Reshaping a helical minibinder against TsaE

The target is TsaE from Mycobacteriales, a protein of tRNA threonylcarbamoyladenosine biosynthesis.

Target sequence: MPETGSGRRTLPTVADTEAFGRELAADLRPGDLVILDGPLGAGKTALTRGIAAGLGVQGRVSSPTFIIARQHRAGDHPGAIPMVHVDAYRLGGDLDELDALDLDTDLNHAVVVVEWGLGVVEHLTDRHLRIQLHREPESDVRTIVWEWIS

Starting binder, 92 residues: NDDDDEDEIIKYIIILILIKIFLFLARNIMKARRKLKNEKIKDKFREEHRILKNEFLDEVYENQDIKRLIKLLIKILKFLIKVIKQVDKENQ

Here is the predicted structure of the unmutated complex.
């Protein structure tokens, strides 16, 4: 269980990336900030789908053309936790636009997952889960490094 | 087909503009909310803002109905005016 500290794991397939996201969700609570970093195609959205499934959110996690911030409500199951999915790349690092999203309010009741959030969202919480995804150019294999930062 | 491609490009540009208007309004709502002194009203407006934000963003992601998006932006503008009036009331 990736509860505290840091770790590294090899994820041979997209399904393994999603399964790991489900494992991570077991350690997440409302107020937790998850920052996903990695190049395009590294599996950030697949990991987010896994986290969403593990949190028990309603609906599907997808990558629509204009994603900035999207709320995924908790499902009907006991212990389900809502999630907010943010893609900070589309904001171009504009801190005023990020502030306009009012993610502090979302953190009061949800897990907030931010793709491309390094350097722009760390101030929102006293601690966060930093996740780095690396891909091999000609392989489905991903390497994931995670670290709780306080 | 050229006509279909042009219509898609025009829709895409319009939605980008509406998103920028949304972010401008949201930014100003945040500025006004931070000036509020009454904690009960501040909490009420925080939740109202969150609901409006999610209605707009859900429409962007699900339907992309431009008429609906414009109606939501007008609703958000009316909310900004409401927050500003409350700030003015508290400063009297």
């Amino acid at each position: 269980m990736p509860e505290t500290g840091s770790g590294r794991r090899t994820l041979p397939t997209v399904a393994d990336t999603e399964a790991f996201g489900r494992e991570l969700a077991a350690d997440l609570r409302p107020g937790d900030l998850v920052i996903l970093d990695g190049p395009l195609g590294a599996g950030k959205t697949a990991l987010t789908r896994g986290i969403a499934a593990g949190l028990g959110v309603q609906g599907r996690v997808s990558s629509p053309t204009f994603i900035i911030a999207r709320q995924h409500r908790a499902g009907d199951h006991p212990g389900a936790i809502p999630m907010v999915h943010v893609d900070a790349y589309r904001l171009g690092g504009d801190l005023d636009e990020l502030d306009a999203l009012d993610l502090d309010t979302d953190l009061n009741h949800a897990v907030v997952v931010v793709e491309w959030g390094l350097g722009v969202v760390e101030h929102l919480t006293d601690r966060h889960l930093r996740i780095q995804l690396h891909r091999e150019p000609e392989s489905d294999v991903r390497t994931i490094v995670w670290e709780w930062i306080s | 087909n050229d006509d279909d491609d042009e219509d898609e490009i025009i829709k895409y540009i319009i939605i980008l503009i509406l998103i920028k208007i949304f972010l401008f309004l949201a930014r100003n709502i945040m500025k006004a909310r931070r000036k509020l002194k009454n904690e009960k009203i501040k909490d009420k407006f925080r939740e109202e803002h969150r609901i409006l934000k999610n209605e707009f963003l859900d429409e962007v992601y699900e339907n992309q109905d431009i008429k609906r998006l414009i109606k939501l932006l007008i609703k958000i503008l009316k909310f900004l005016i409401k927050v500003i009036k409350q700030v003015d009331k508290e400063n009297q």

The binder lays two helices against the target. The first runs from the target's exposed Phe66 to an acidic stretch, where binder Lys20, Arg33 and Arg34 form salt bridges with Glu97, Asp102 and Asp99. The second follows the target strand from Ala69 to Gln71 and pairs with Arg70, Arg73 and Asp106. All structures here are modelled, so every effect on binding is a prediction rather than a measurement.

What happens when the binder takes the changes R34N/Y61F? Computed binding goes down. Neutral Asn34 loses the salt bridge to the target's Asp99. Phe61 still rests on target Pro64, Ile67 and Arg70, but without tyrosine's hydroxyl it makes no hydrogen bonds to the backbone of Ile68 and Ala69. Either loss could be responsible.

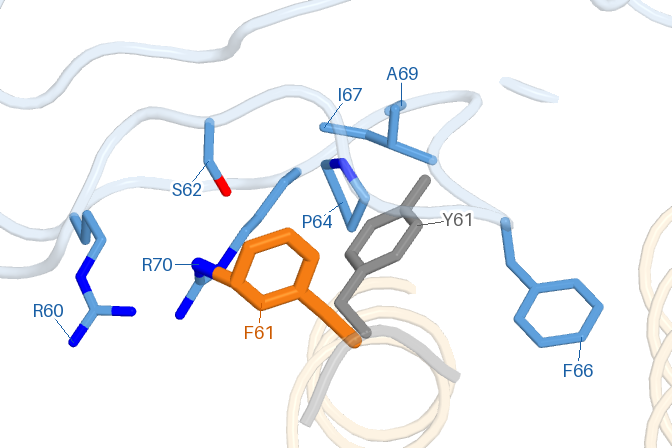
Y61F near target Pro64, Phe66, Ile67, Ala69 and Arg70, with the old side chain gray, the new one orange and target residues blue. Each close-up shows one of several predicted models, with close polar atoms joined by dashes; the text follows the consensus of the predictions, so the two can differ.

How about A26H/Q64R? This variant underperforms badly in silico, and no reliable bound arrangement emerges. Binder Ala26 sat against target Ala100, and binder Gln64 against Phe66. Histidine may be too bulky for the first spot, though there are no new contacts to check this against.

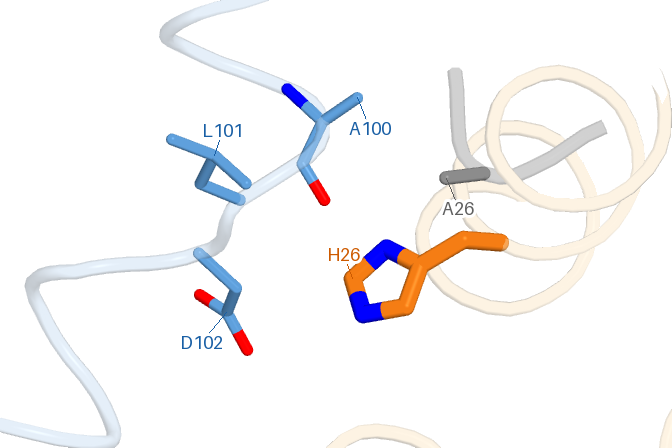
A26H beside target Ala100, Leu101 and Asp102.

What if two side chains change only their branching, in I19L/L57I? The variant is expected to be a weaker binder. Binder Ile19 leaned on target Phe66 and Leu57 on Ala69, whereas their replacements only graze the surface. Shape seems to matter here even when size and greasiness stay the same.

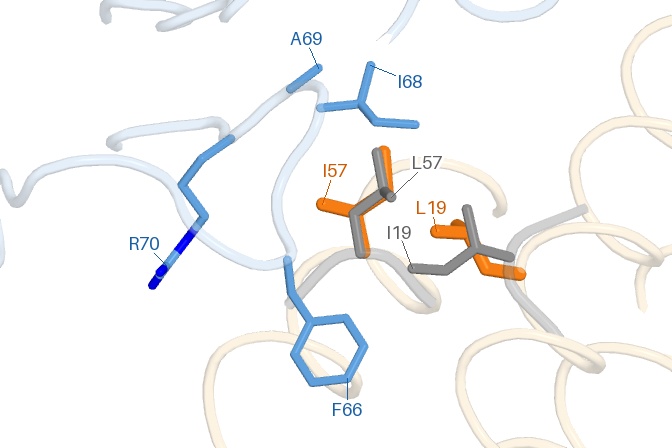
I19L and L57I with target Phe66, Ile68, Ala69 and Arg70.

Where does R27A/Y61N take us? It is predicted to boost binding and becomes the best design so far. Binder Ala27 touches target Asp96 as the arginine did, and binder Lys31 now forms a salt bridge with that aspartate. Asn61 gives up much of tyrosine's packing but hydrogen bonds to the backbone of target Ala69 and to Arg70. A short amide may suit this strand edge, although the two changes cannot be judged separately.

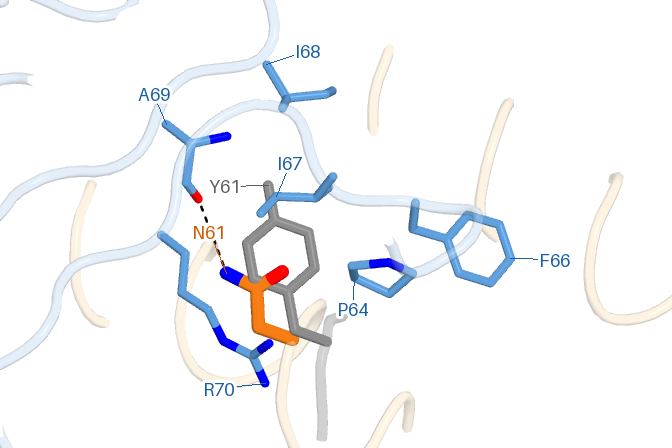
Y61N alongside target Pro64 and Phe66 through Arg70.

And with D58N/N61Q on top of that? Computed binding drops. Removing the charge at binder position 58 breaks the salt bridge to target Arg73. The longer Gln61 still touches Arg70 but loses asparagine's hydrogen bonds, perhaps because its amide overshoots the strand.

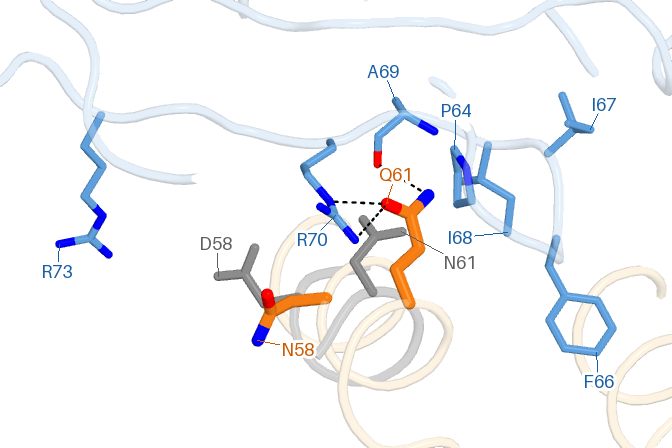
D58N and N61Q near target Ile68, Ala69, Arg70 and Arg73.

What does L57F/V60A do? It outperforms the best design so far in silico, and both changes stay. Binder Phe57 keeps leucine's contact with target Ala69 and also reaches Leu101, while Ala60 only brushes the Phe66 that valine rested on. The ring plausibly fills a nonpolar gap between the target's strand and helix, and the smaller neighbour may help it settle.

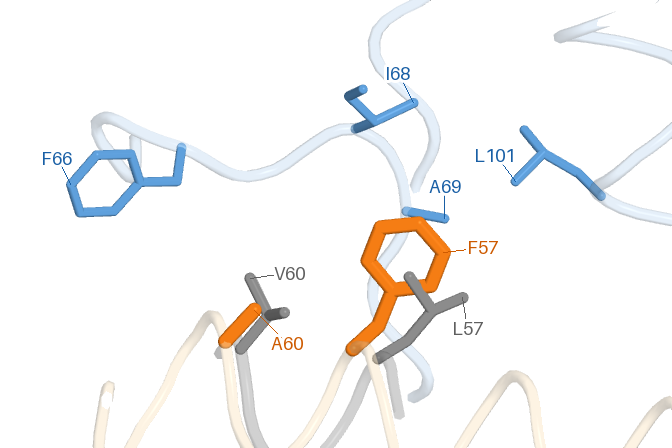
L57F and V60A with target Phe66, Ile68, Ala69 and Leu101.

How does R46F/K53R compare? It is predicted to diminish binding sharply. Binder Phe46 loses arginine's contact with target Thr105. Arg53 keeps lysine's bonds to Asp106 and the Leu101 backbone and adds contact with Ala69. However, binder Phe57 leaves Leu101 and Asp58 switches from target Arg73 to Arg70, so the larger side chain may be displacing its neighbours.

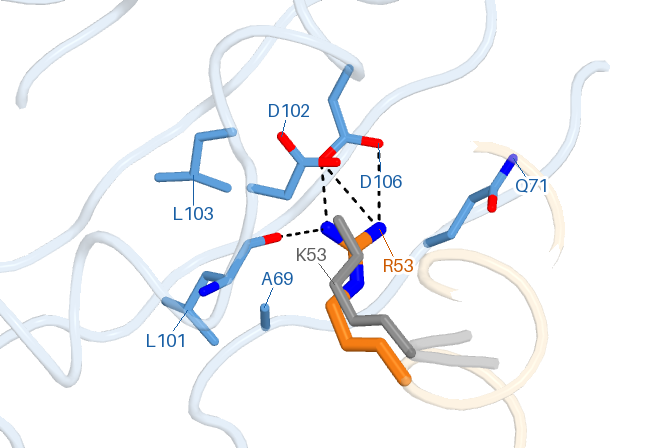
K53R among target Ala69, Gln71, Leu101, Asp102 and Asp106.

What comes of L23M/D58E? Computed binding falls a long way. Binder Met23 extends beyond leucine's partner, target Glu97, to Ala100 and Leu101, and Glu58 keeps the bridge to Arg73. Nearby, binder Ala27 slips off Asp96 and His49 loses a hydrogen bond to the Ala100 backbone. The contacts explain little of so large a fall.

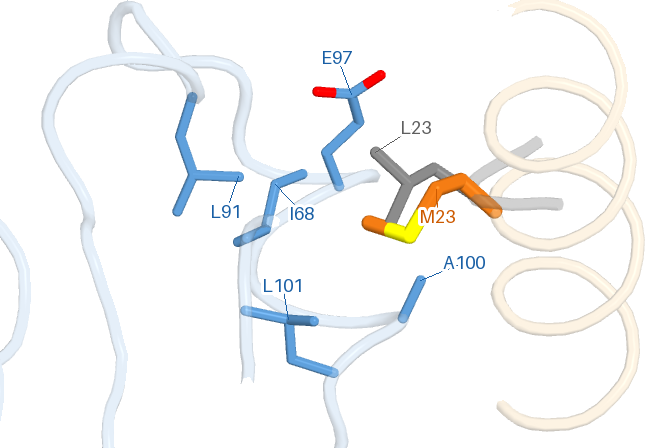
L23M with target Ile68, Leu91, Glu97, Ala100 and Leu101.

How do the shorter side chains of L23V/R46T fare? This variant is expected to be a much weaker binder, and the model cannot place it with confidence. Binder Leu23 and Arg46 touched target Glu97 and Thr105, and their replacements may simply fall short.

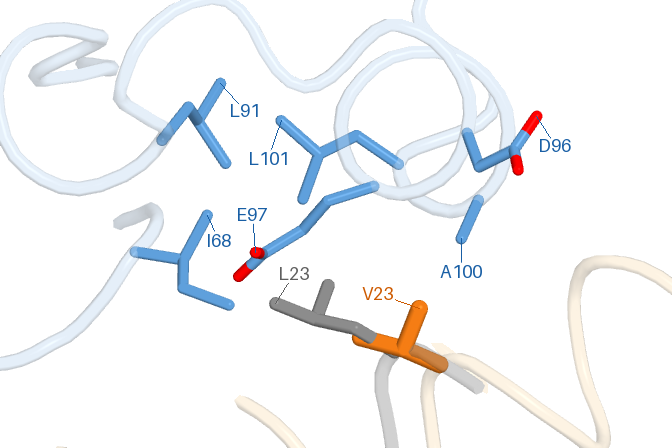
L23V near target Leu91, Asp96, Glu97, Ala100 and Leu101.

What about Y12I/A26V? It underperforms by a wide margin in silico. Binder Ile12 loses the contact that tyrosine's ring made with target Phe66. Val26 still meets Ala100, but as with histidine, extra bulk there may hold the helix away.

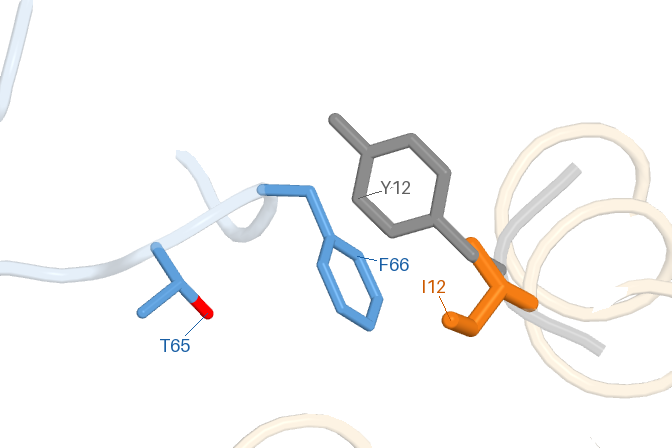
Y12I beside target Thr65 and Phe66.

What follows from the two aromatic rings of L23F/R34Y? Computed binding goes down steeply. Binder Phe23 adds target Ile68, Leu91 and Leu101 to its Glu97 contact, while Tyr34 trades the Asp99 salt bridge for a hydrogen bond and packing. As with methionine at 23, binder Ala27 and His49 lose their partners. Touching more of the target need not mean fitting it better.

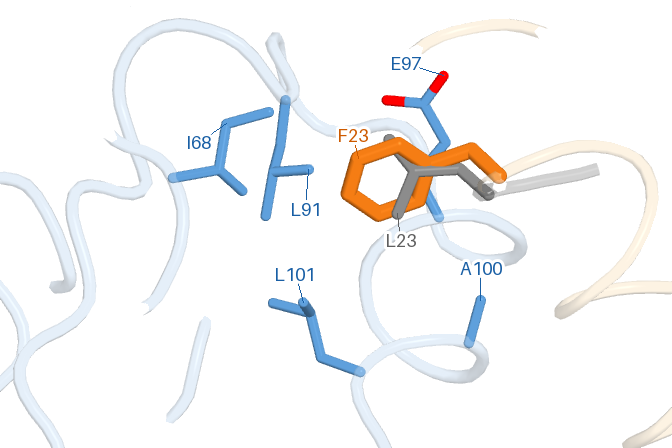
L23F among target Ile68, Leu91, Glu97, Ala100 and Leu101.

And K31H/R33P? The pair is predicted to diminish binding greatly, leaving no trustworthy model of the complex. Binder Lys31 and Arg33 formed salt bridges with target Asp96 and Asp102. Histidine is mostly uncharged, and proline has no charge and can kink a helix, so both are plausible causes.

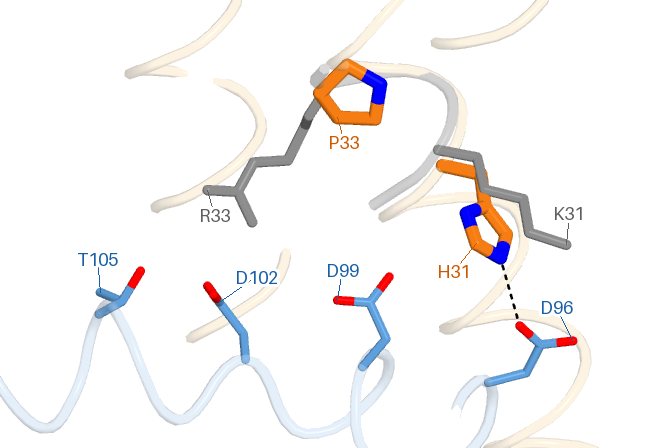
K31H and R33P near target Asp96, Asp99, Asp102 and Thr105.

What is the effect of K31E/R34A? The variant is expected to be a far weaker binder. The salt bridges to target Asp96 and Asp99 both vanish, and binder Met30 leaves Asp99 too. Glu31 also brings negative charge toward an acidic surface, which probably repels it.

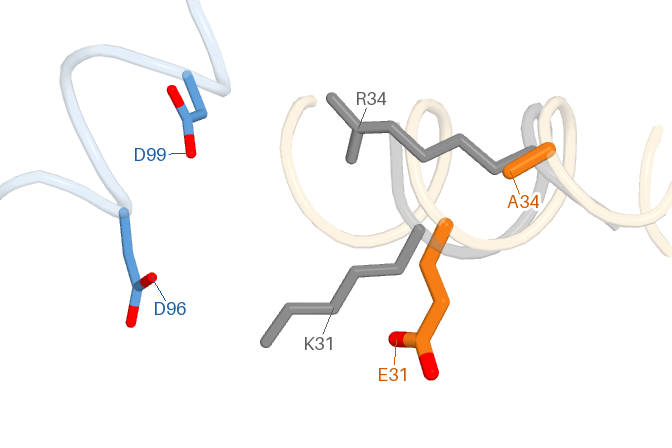
K31E and R34A with target Asp96 and Asp99.

How does L16P/A26G turn out? Computed binding goes up, and this becomes the best design so far. Binder Pro16 rests on target Phe66 as leucine did, while Gly26 hardly reaches Ala100. Binder Ile19 and Phe57 gain contact with Ile67, and Leu23 with Ala100. Proline and glycine usually destabilize helices, but here they may let the first helix settle closer; neither is tested alone.

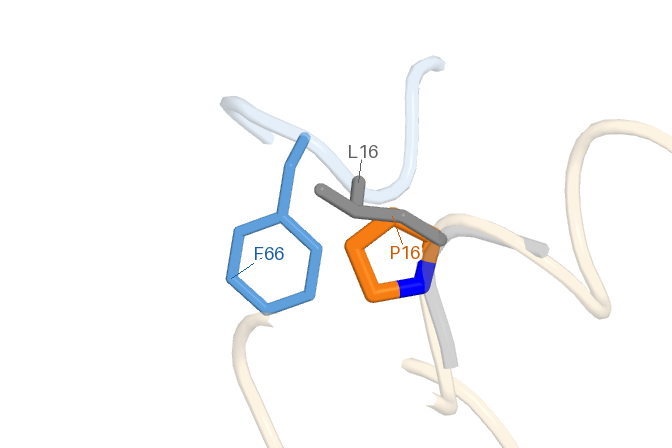
L16P beside target Phe66.

What does R33Y/N54T bring? It underperforms in silico. Binder Tyr33 loses the salt bridge to target Asp102, and the shorter Thr54 loses asparagine's hydrogen bond to Gln71. Binder Arg46 moves from Thr105 to pair with Asp102, which apparently does not make up the difference.

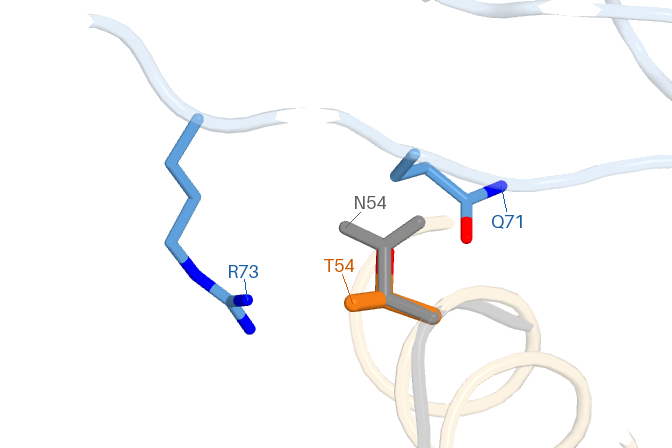
N54T with target Gln71 and Arg73.

The best design overall carries L16P/A26G/R27A/L57F/V60A/Y61N. It is expected to be a much stronger binder than the start, and its interface is modelled with confidence.

Final sequence: NDDDDEDEIIKYIIIPILIKIFLFLGANIMKARRKLKNEKIKDKFREEHRILKNEFFDEANENQDIKRLIKLLIKILKFLIKVIKQVDKENQ

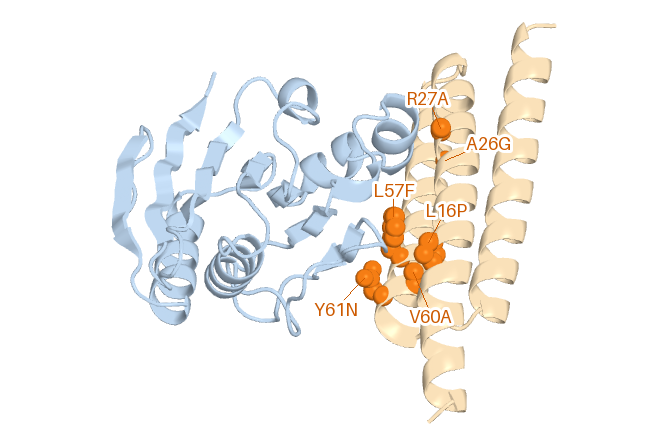
The whole final complex, with the target pale blue, the binder pale orange and side chains that differ from the start as orange spheres.

So what does this target want? Because the changes come in pairs, each lesson is an inference. The predictions favor positive side chains facing its acidic stretch: binder Lys20, Lys31, Arg33, Arg34 and Lys53, opposite target Glu97, Asp96, Asp102, Asp99 and Asp106. They favor the reverse pairing at binder Asp58 and Glu62, opposite Arg73 and Arg70, with short amides at 54 and 61 for Gln71 and the strand backbone. For packing, they favor binder Phe57 against target Ile67, Ala69 and Leu101, Leu23 against Glu97 and Ala100, Ile19 against Ile67, Pro16 on Phe66 and Arg46 on Thr105, with Tyr12 retained and small residues at 26, 27 and 60. They argue against removing or reversing the charges along the acidic stretch, adding bulk at 26, and assuming that a similar side chain or an extra contact will improve the fit.